Designing a minibinder against the FAD assembly factor SdhE

A phenylalanine sits on an early helix of SdhE, an FAD assembly factor from an Alphaproteobacteria bacterium, near a histidine, a tyrosine and several positively charged side chains. Here a 91-residue minibinder is edited against that site. However plausible they look, the structures and binding effects below are all computed, not measured.

Target sequence: MNTAHSEDVESRRKRLRFRSHYRGMKEMDLLMGSFAVSHIDEFGHEQLDFYEALLDADDLDVWSWITGKPAPNDFDTPVLQMIRDFKFYEHNN

Starting binder: QMSKVERAIALAASRLRKLASKSKLSDEQKEDFEYKLKVFRKFMLEFASDDDDNDLILELMEEFLKHMAKRFNLNSEKVEKYIEEIKKILQ

Computed backbone of the complex, before any changes:
């Protein structure tokens, strides 16, 4: 009986990297697509859970949390902070 | 000789363009539509070179087609029909 193994994480990375480019707004397409290219290959399942939750949330809400408004506790995770830091770095470099 | 994935990409693009031609898209929407088709092709060809997971490729193509239907307000029932055509190609 075959069970899940390390390829499950790689498949999740591919799916979520793909989804990062197809958002409901152009600003999110560009930010999340670039972020995924730079960071998703270092994510394990827990970080992918946090990231997937952001991709499932409403893009206007996520954009507001990235650009200055506090996120609800369920979304206030290290992955959100990584995205905030990524946006700041790109803007100033 | 085109692979199954290349034929599926071409079918998806052709079918979506047919639906989009019946829609009243602005010039900005048309540019975004064509850009997203270009990005889609690039991603799918990269995945095909890693090969052998047609289930993953099908899943991503389904998500793409549904995204395009939602983003550009295309007929979702026809898009579901196109997804079935893609399944047959990748089978």
């Amino acid at each position: 009986m075959n069970t899940a193994h390390s390829e499950d994480v790689e498949s999740r990375r591919k799916r979520l990297r793909f989804r990062s480019h197809y958002r409901g707004m152009k600003e999110m397409d560009l930010l999340m697509g670039s972020f995924a290219v730079s960071h998703i290959d270092e994510f394990g399942h827990e970080q992918l859970d946090f990231y997937e939750a952001l991709l499932d949330a409403d893009d206007l809400d996520v954009w507001s949390w990235i650009t200055g408004k506090p996120a609800p506790n369920d979304f206030d995770t290290p992955v959100l902070q990584m995205i905030r830091d990524f946006k700041f770095y790109e803007h100033n470099n | 000789q085109m692979s199954k994935v290349e034929r599926a990409i071409a079918l998806a693009a052709s079918r979506l363009r047919k639906l989009a031609s019946k829609s009243k898209l602005s010039d900005e929407q048309k540019e975004d539509f064509e850009y997203k088709l270009k990005v889609f092709r690039k991603f799918m060809l990269e995945f095909a070179s890693d090969d052998d997971d047609n289930d993953l490729i099908l899943e991503l193509m389904e998500e793409f087609l549904k995204h395009m239907a939602k983003r550009f307000n295309l007929n979702s029932e026809k898009v579901e029909k196109y997804i079935e055509e893609i399944k047959k190609i990748l089978q």

That phenylalanine is target F18. At the start, the binder meets it with F40, F43 and M44 on helix 2, and L60 and F64 on helix 3. Below, target residues are marked as such, and all others are the binder's. Each design is made from the running best, initially the starting binder, and compared with it.

Problem: What does K36F+M44W+L60M do to the starting binder?

Solution: It is predicted to destabilize the complex, and no reliable binding arrangement emerges. Beforehand, K36 lies against target Y22 and forms a salt bridge with target D29, while M44 and L60 touch target F18. Phenylalanine cannot keep that bridge, and tryptophan may be too bulky, but the edits cannot be judged separately.

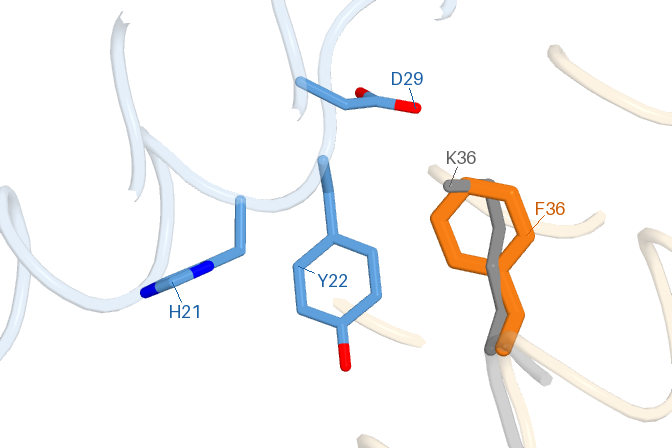
K36F, laid onto the earlier design's pose, is shown with target H21, Y22 and D29, with the old side chain gray, the new one orange and target residues blue. Only one of the repeated predictions is pictured each time, with dashes for its possible hydrogen bonds; only those that persist from model to model count as bonds in the text.

Problem: How does F64N+R71A, on helix 3, fare?

Solution: The predicted loss is large, and the binder's placement becomes uncertain. F64 rests against target F18 and Y22, whereas R71 only grazes the target loop from R23 to M25. Replacing a ring with small, polar asparagine between two aromatic neighbors seems the likelier cause.

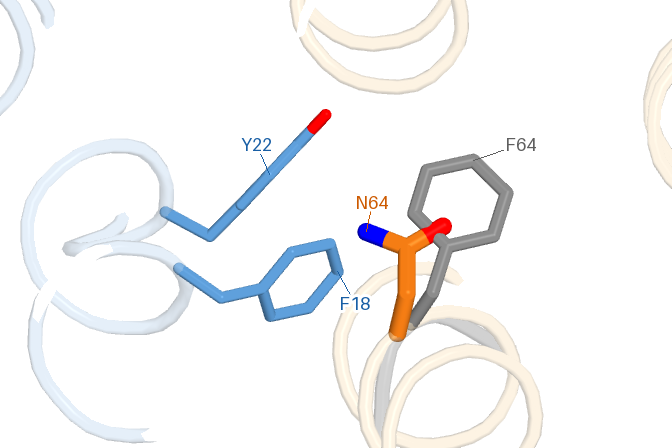
F64N is shown with target F18 and Y22.

Problem: What follows from K36A+L60K?

Solution: This design scores far below the running best, again without a dependable pose. Alanine gives up the bridge from K36 to target D29. Lysine puts a positive charge where leucine touches target R15 and F18, probably unwelcome beside both an arginine and a nonpolar ring.

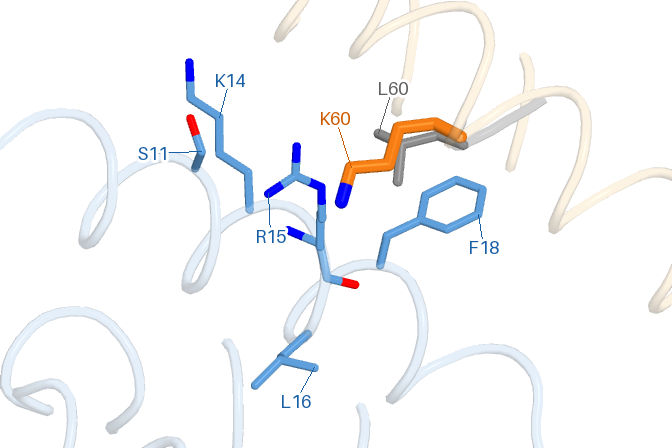
L60K, laid onto the earlier design's pose, is shown with target S11, K14, R15, L16 and F18.

Problem: What is the effect of F47V+E59T?

Solution: The pair is predicted to be tolerated, scoring about level, so the running best stays. Valine loses the contact F47 makes with target K14, and threonine drops the salt bridge from E59 to target R15. E63 now bridges to that arginine and K36 gains a hydrogen bond to the backbone of target G24, which may compensate.

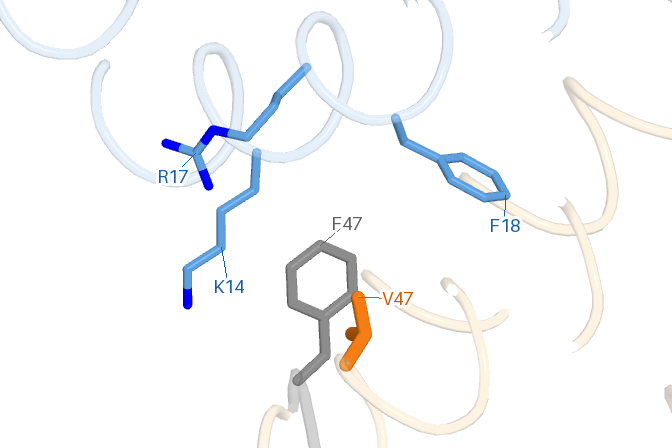
F47V is shown with target K14, R17 and F18.

Problem: What does Y35R, on helix 2, do alone?

Solution: It is predicted to stabilize the complex greatly and becomes the running best. Tyrosine makes no lasting target contact, but arginine forms a salt bridge with target D29. A long, positive side chain plausibly suits this spot, where the binder's D32 sits close to the same negative charge. New bridges also join E28 to target K26 and E46 to target R17.

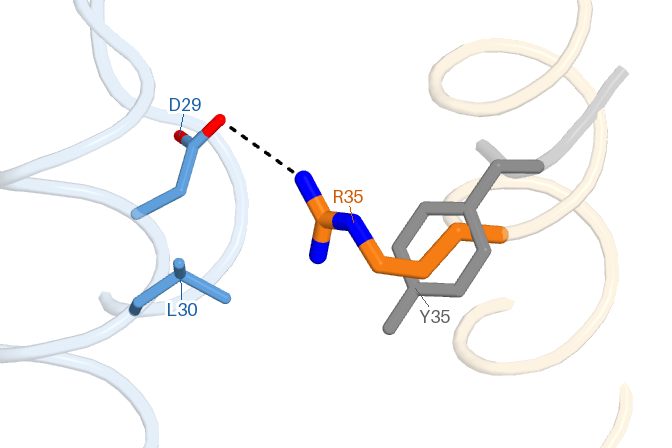
Y35R is shown with target D29 and L30.

Problem: With R35 in place, how does F40Y+E46T+H67N compare?

Solution: It is predicted to be severely damaging, and the binder finds no convincing position. Tyrosine adds a hydroxyl where F40 meets target F18, threonine removes the charge E46 offers target R17, and asparagine replaces a ring lying against target Y22. Any of these could contribute.

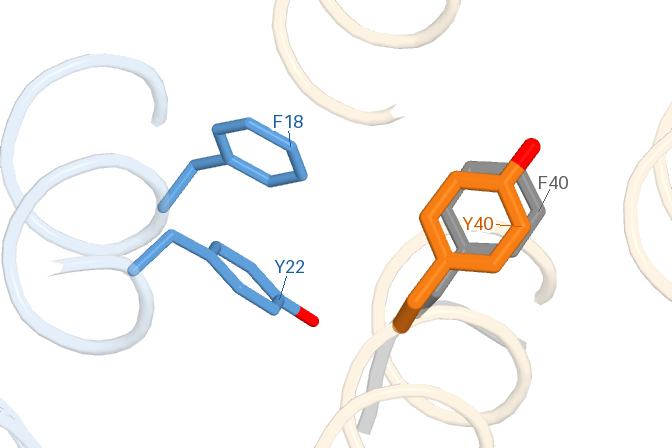
F40Y is shown with target F18 and Y22.

Problem: What comes of M44I+L58F?

Solution: A large predicted loss results. Isoleucine still touches target F18, and position 58 stays clear of the target either way. Backbone hydrogen bonds rearrange and E28 loses target K26, but the contacts do not explain so steep a drop. Branched isoleucine may fit less well, or phenylalanine may disturb the binder itself.

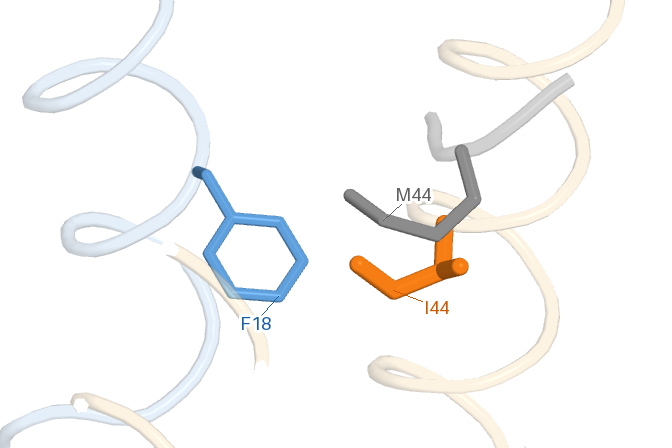
M44I is shown with target F18.

Problem: What happens with R35N+D50E+D51V?

Solution: The design scores far below the running best. Asparagine, short and neutral, loses the bridge to target D29. At the end of helix 2, E50 keeps the aspartate's bridge to target K14, but V51 in the following loop gives one up. Given the effect of Y35R alone, losing the arginine probably accounts for part of this.

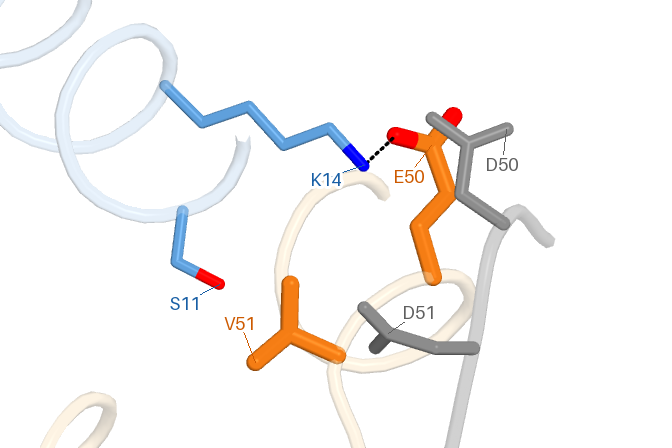
D50E+D51V is shown with target S11 and K14.

Problem: How does S14T+S21K+L60M perform?

Solution: It is predicted to be advantageous, and all three edits enter the running best. The two on helix 1 make no lasting target contact. M60 touches target R15 and F18 as leucine does, while V39 gains contact with target F18 and L56 with target S11. Flexible methionine may let the surfaces settle together, though it is not tested alone and also appears in the lower-scoring first design.

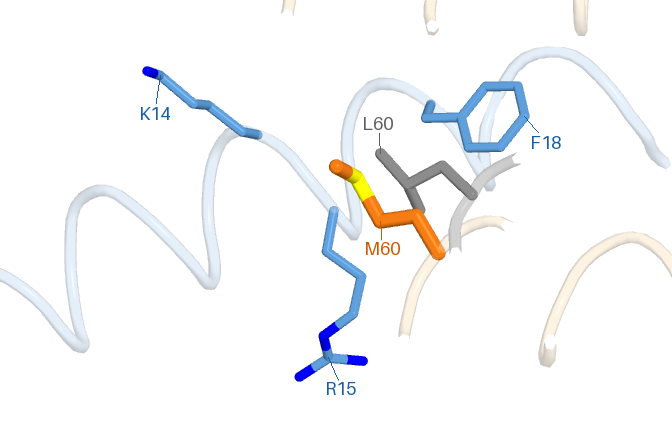
L60M is shown with target K14, R15 and F18.

Problem: What does D52Y+H67M bring?

Solution: It is predicted to destabilize the complex sharply. Y52, in the loop, lies against target S11 and K14 but lacks the aspartate's salt bridge to that lysine. M67 keeps target Y22 but loses target R23, and R71 leaves target G24. Nonpolar contact seems a poor substitute at these polar edges.

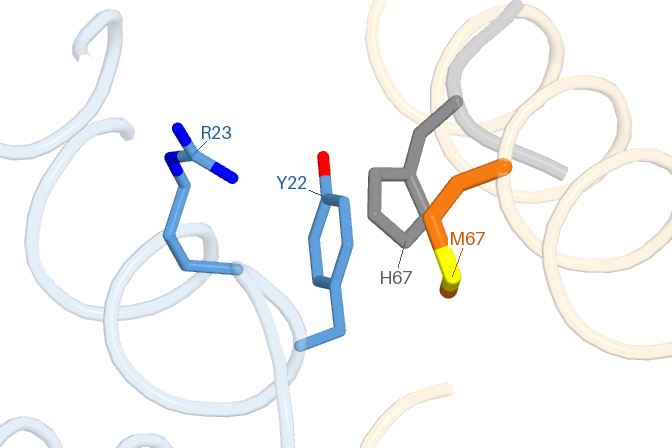
H67M is shown with target Y22 and R23.

Problem: What is the result of M44T alone?

Solution: This single edit causes a large predicted loss. Methionine rests on target F18, whereas threonine scarcely reaches it, and V39 and F47 lose contact with the ring too. A long, nonpolar side chain here appears to support the surrounding cluster.

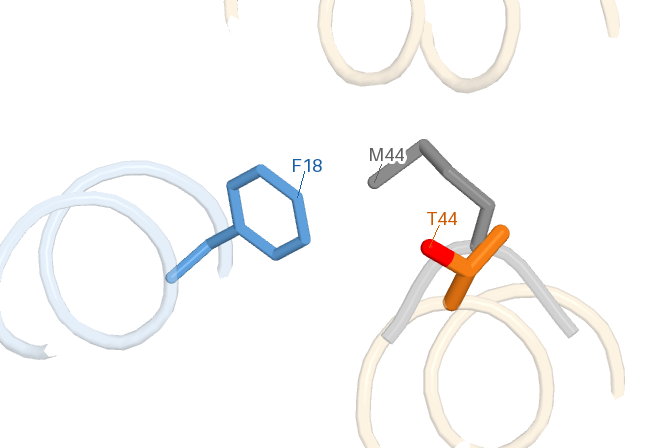
M44T is shown with target F18.

Problem: Where does R35K+F47Q+M60Q land?

Solution: It scores far below the running best, with no trustworthy pose. Lysine keeps the positive charge that faces target D29, though with less reach than arginine. The glutamines replace two nonpolar neighbors of target F18 with polar amides, a plausible cause that leaves the lysine's own effect unknown.

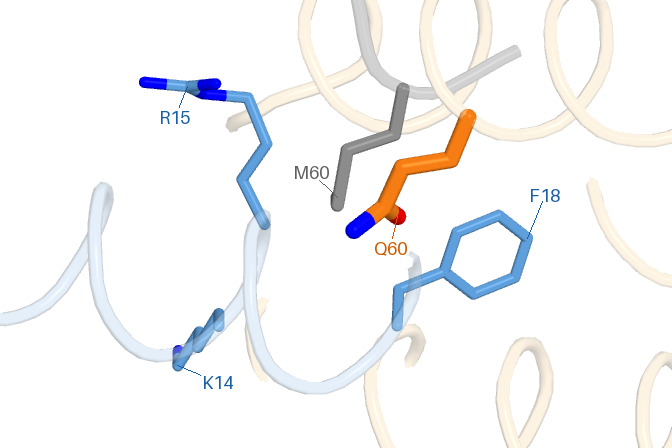
M60Q is shown with target K14, R15 and F18.

Problem: How does the complex respond to M44A+F47V?

Solution: The pair is predicted to be very damaging. Both original side chains touch target F18, and neither replacement holds a target contact. V39 also loses that ring. Since F47V is tolerated in an earlier design and M44T is costly alone, shortening position 44 is the stronger suspect.

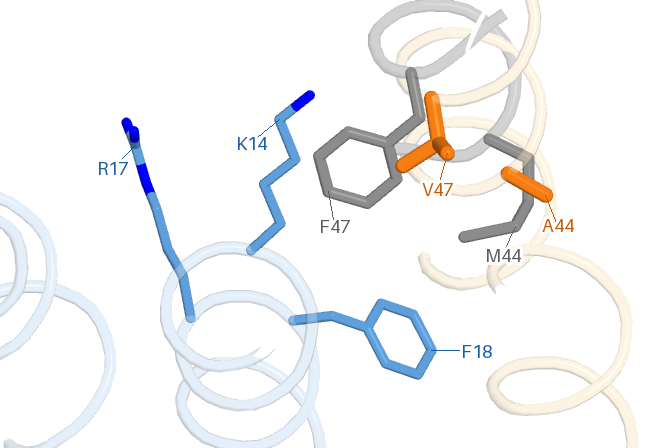
M44A+F47V is shown with target K14, R17 and F18.

Problem: What does R35H+E46K+E59D change?

Solution: The predicted loss is large. Salt bridges to target D29, R17 and R15 vanish from the respective edited positions, and a new one from E63 to target R19 evidently does not make up for them. Histidine is shorter than arginine and mostly uncharged, lysine brings like charge toward target R17, and aspartate has less reach than glutamate.

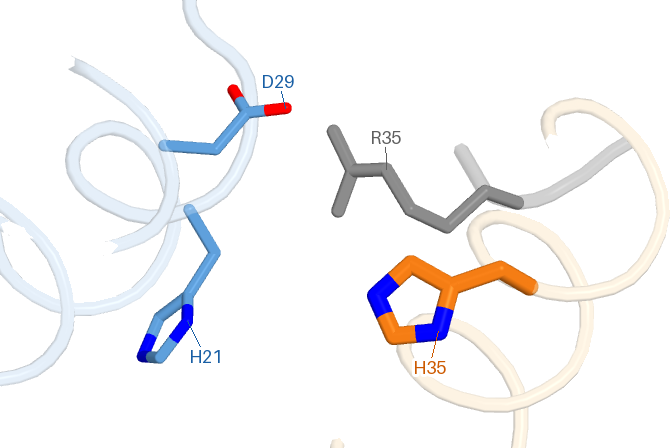
R35H is shown with target H21 and D29.

Problem: How does F40M+E59T compare?

Solution: It gives a predicted gain and becomes the running best. M40 keeps the contact with target F18, while T59 gives up its salt bridge and only brushes target R15. That bridge again looks dispensable. Methionine may mold better to the ring, but the contacts show no clear reason for the gain.

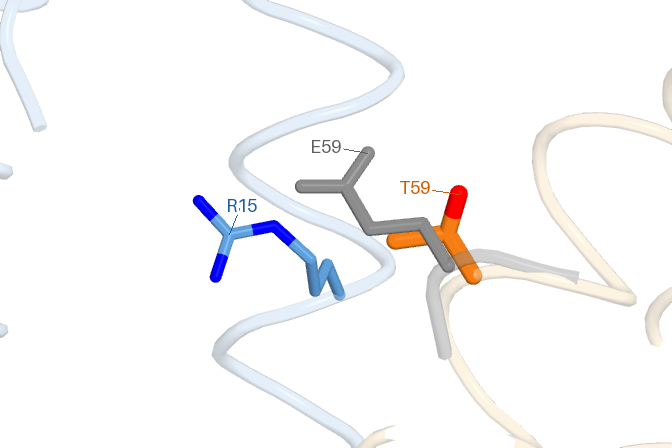
E59T is shown with target R15.

Problem: What about L56Q+F64Y?

Solution: These edits are predicted to destabilize the complex strongly. Q56 adds a hydrogen bond to the backbone of target S11 and touches target K14, and Y64 still meets target F18 and Y22. However, D52 loses its bridge to target K14, as does E46 to target R17. Glutamine may displace the lysine, or the tyrosine hydroxyl may be costly to bury.

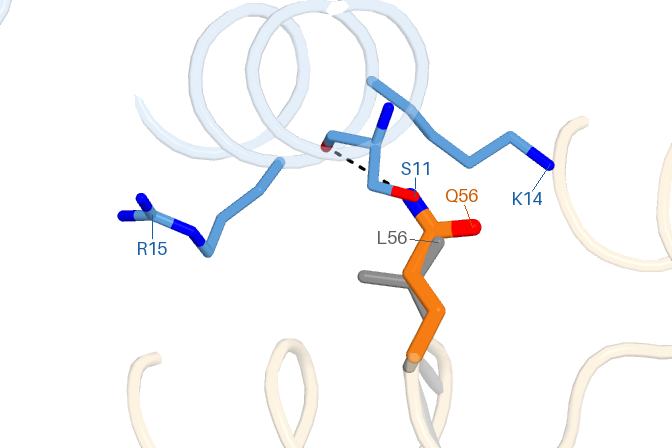
L56Q is shown with target S11, K14 and R15.

Problem: What is the outcome of F64M+R71E?

Solution: This design scores far below the running best. M64 still touches target F18 and Y22, but E71 loses the arginine's hydrogen bond to the backbone of target G24. R35 also loses contacts with target H21, K26 and D29. Glutamate cannot donate that bond, and methionine may replace a flat ring poorly.

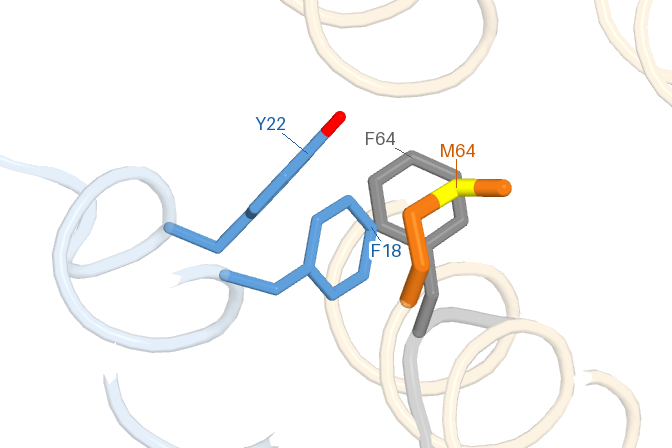
F64M is shown with target F18 and Y22.

Problem: What does I9V+E46Q+L65M do?

Solution: It is predicted to be tolerated, with essentially no change, and is not carried forward. Positions 9 and 65 make no lasting target contact before or after. Glutamine loses the bridge from E46 to target R17, suggesting that this pairing contributes little.

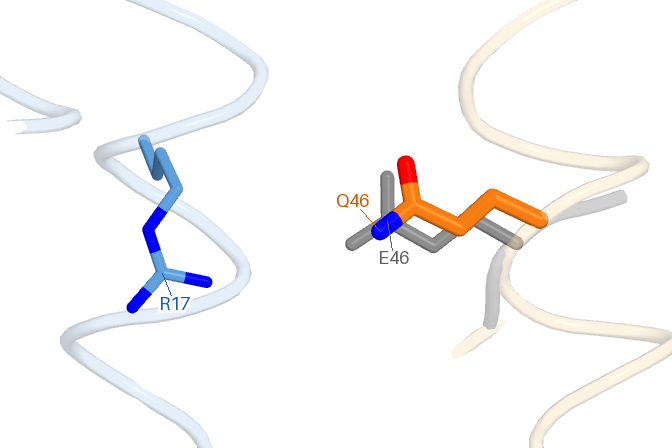
E46Q is shown with target R17.

The overall best carries S14T+S21K+Y35R+F40M+E59T+L60M. It is predicted to bind far better than the starting binder, with a confidently modelled interface.

Final binder: QMSKVERAIALAATRLRKLAKKSKLSDEQKEDFERKLKVMRKFMLEFASDDDDNDLILTMMEEFLKHMAKRFNLNSEKVEKYIEEIKKILQ

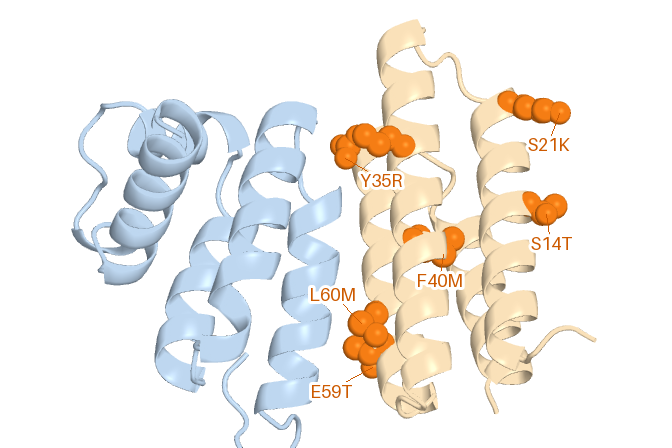
The whole final complex is shown with the target pale blue, the binder pale orange and side chains that differ from the start as orange spheres.

The predictions favor a nonpolar surround for target F18, built from V39, M40, F43, M44, F47, M60 and F64. Position 44 does best with long, unbranched methionine. Methionine also suits 40 and 60, and every design replacing F64, which meets target Y22 as well, scores far lower.

At the edges, they favor positive charge toward target D29, with arginine at 35 the clearest gain and K36 beside it. The best design also keeps D52 against target K14, E63 against target R15, and H67 and R71 hydrogen bonding to the backbone of target Y22 and G24, though none is tested alone. The bridges from E46 and E59 appear optional. The predictions argue against shortening position 44, putting polar or charged side chains against target F18, and giving up the arginine that reaches target D29.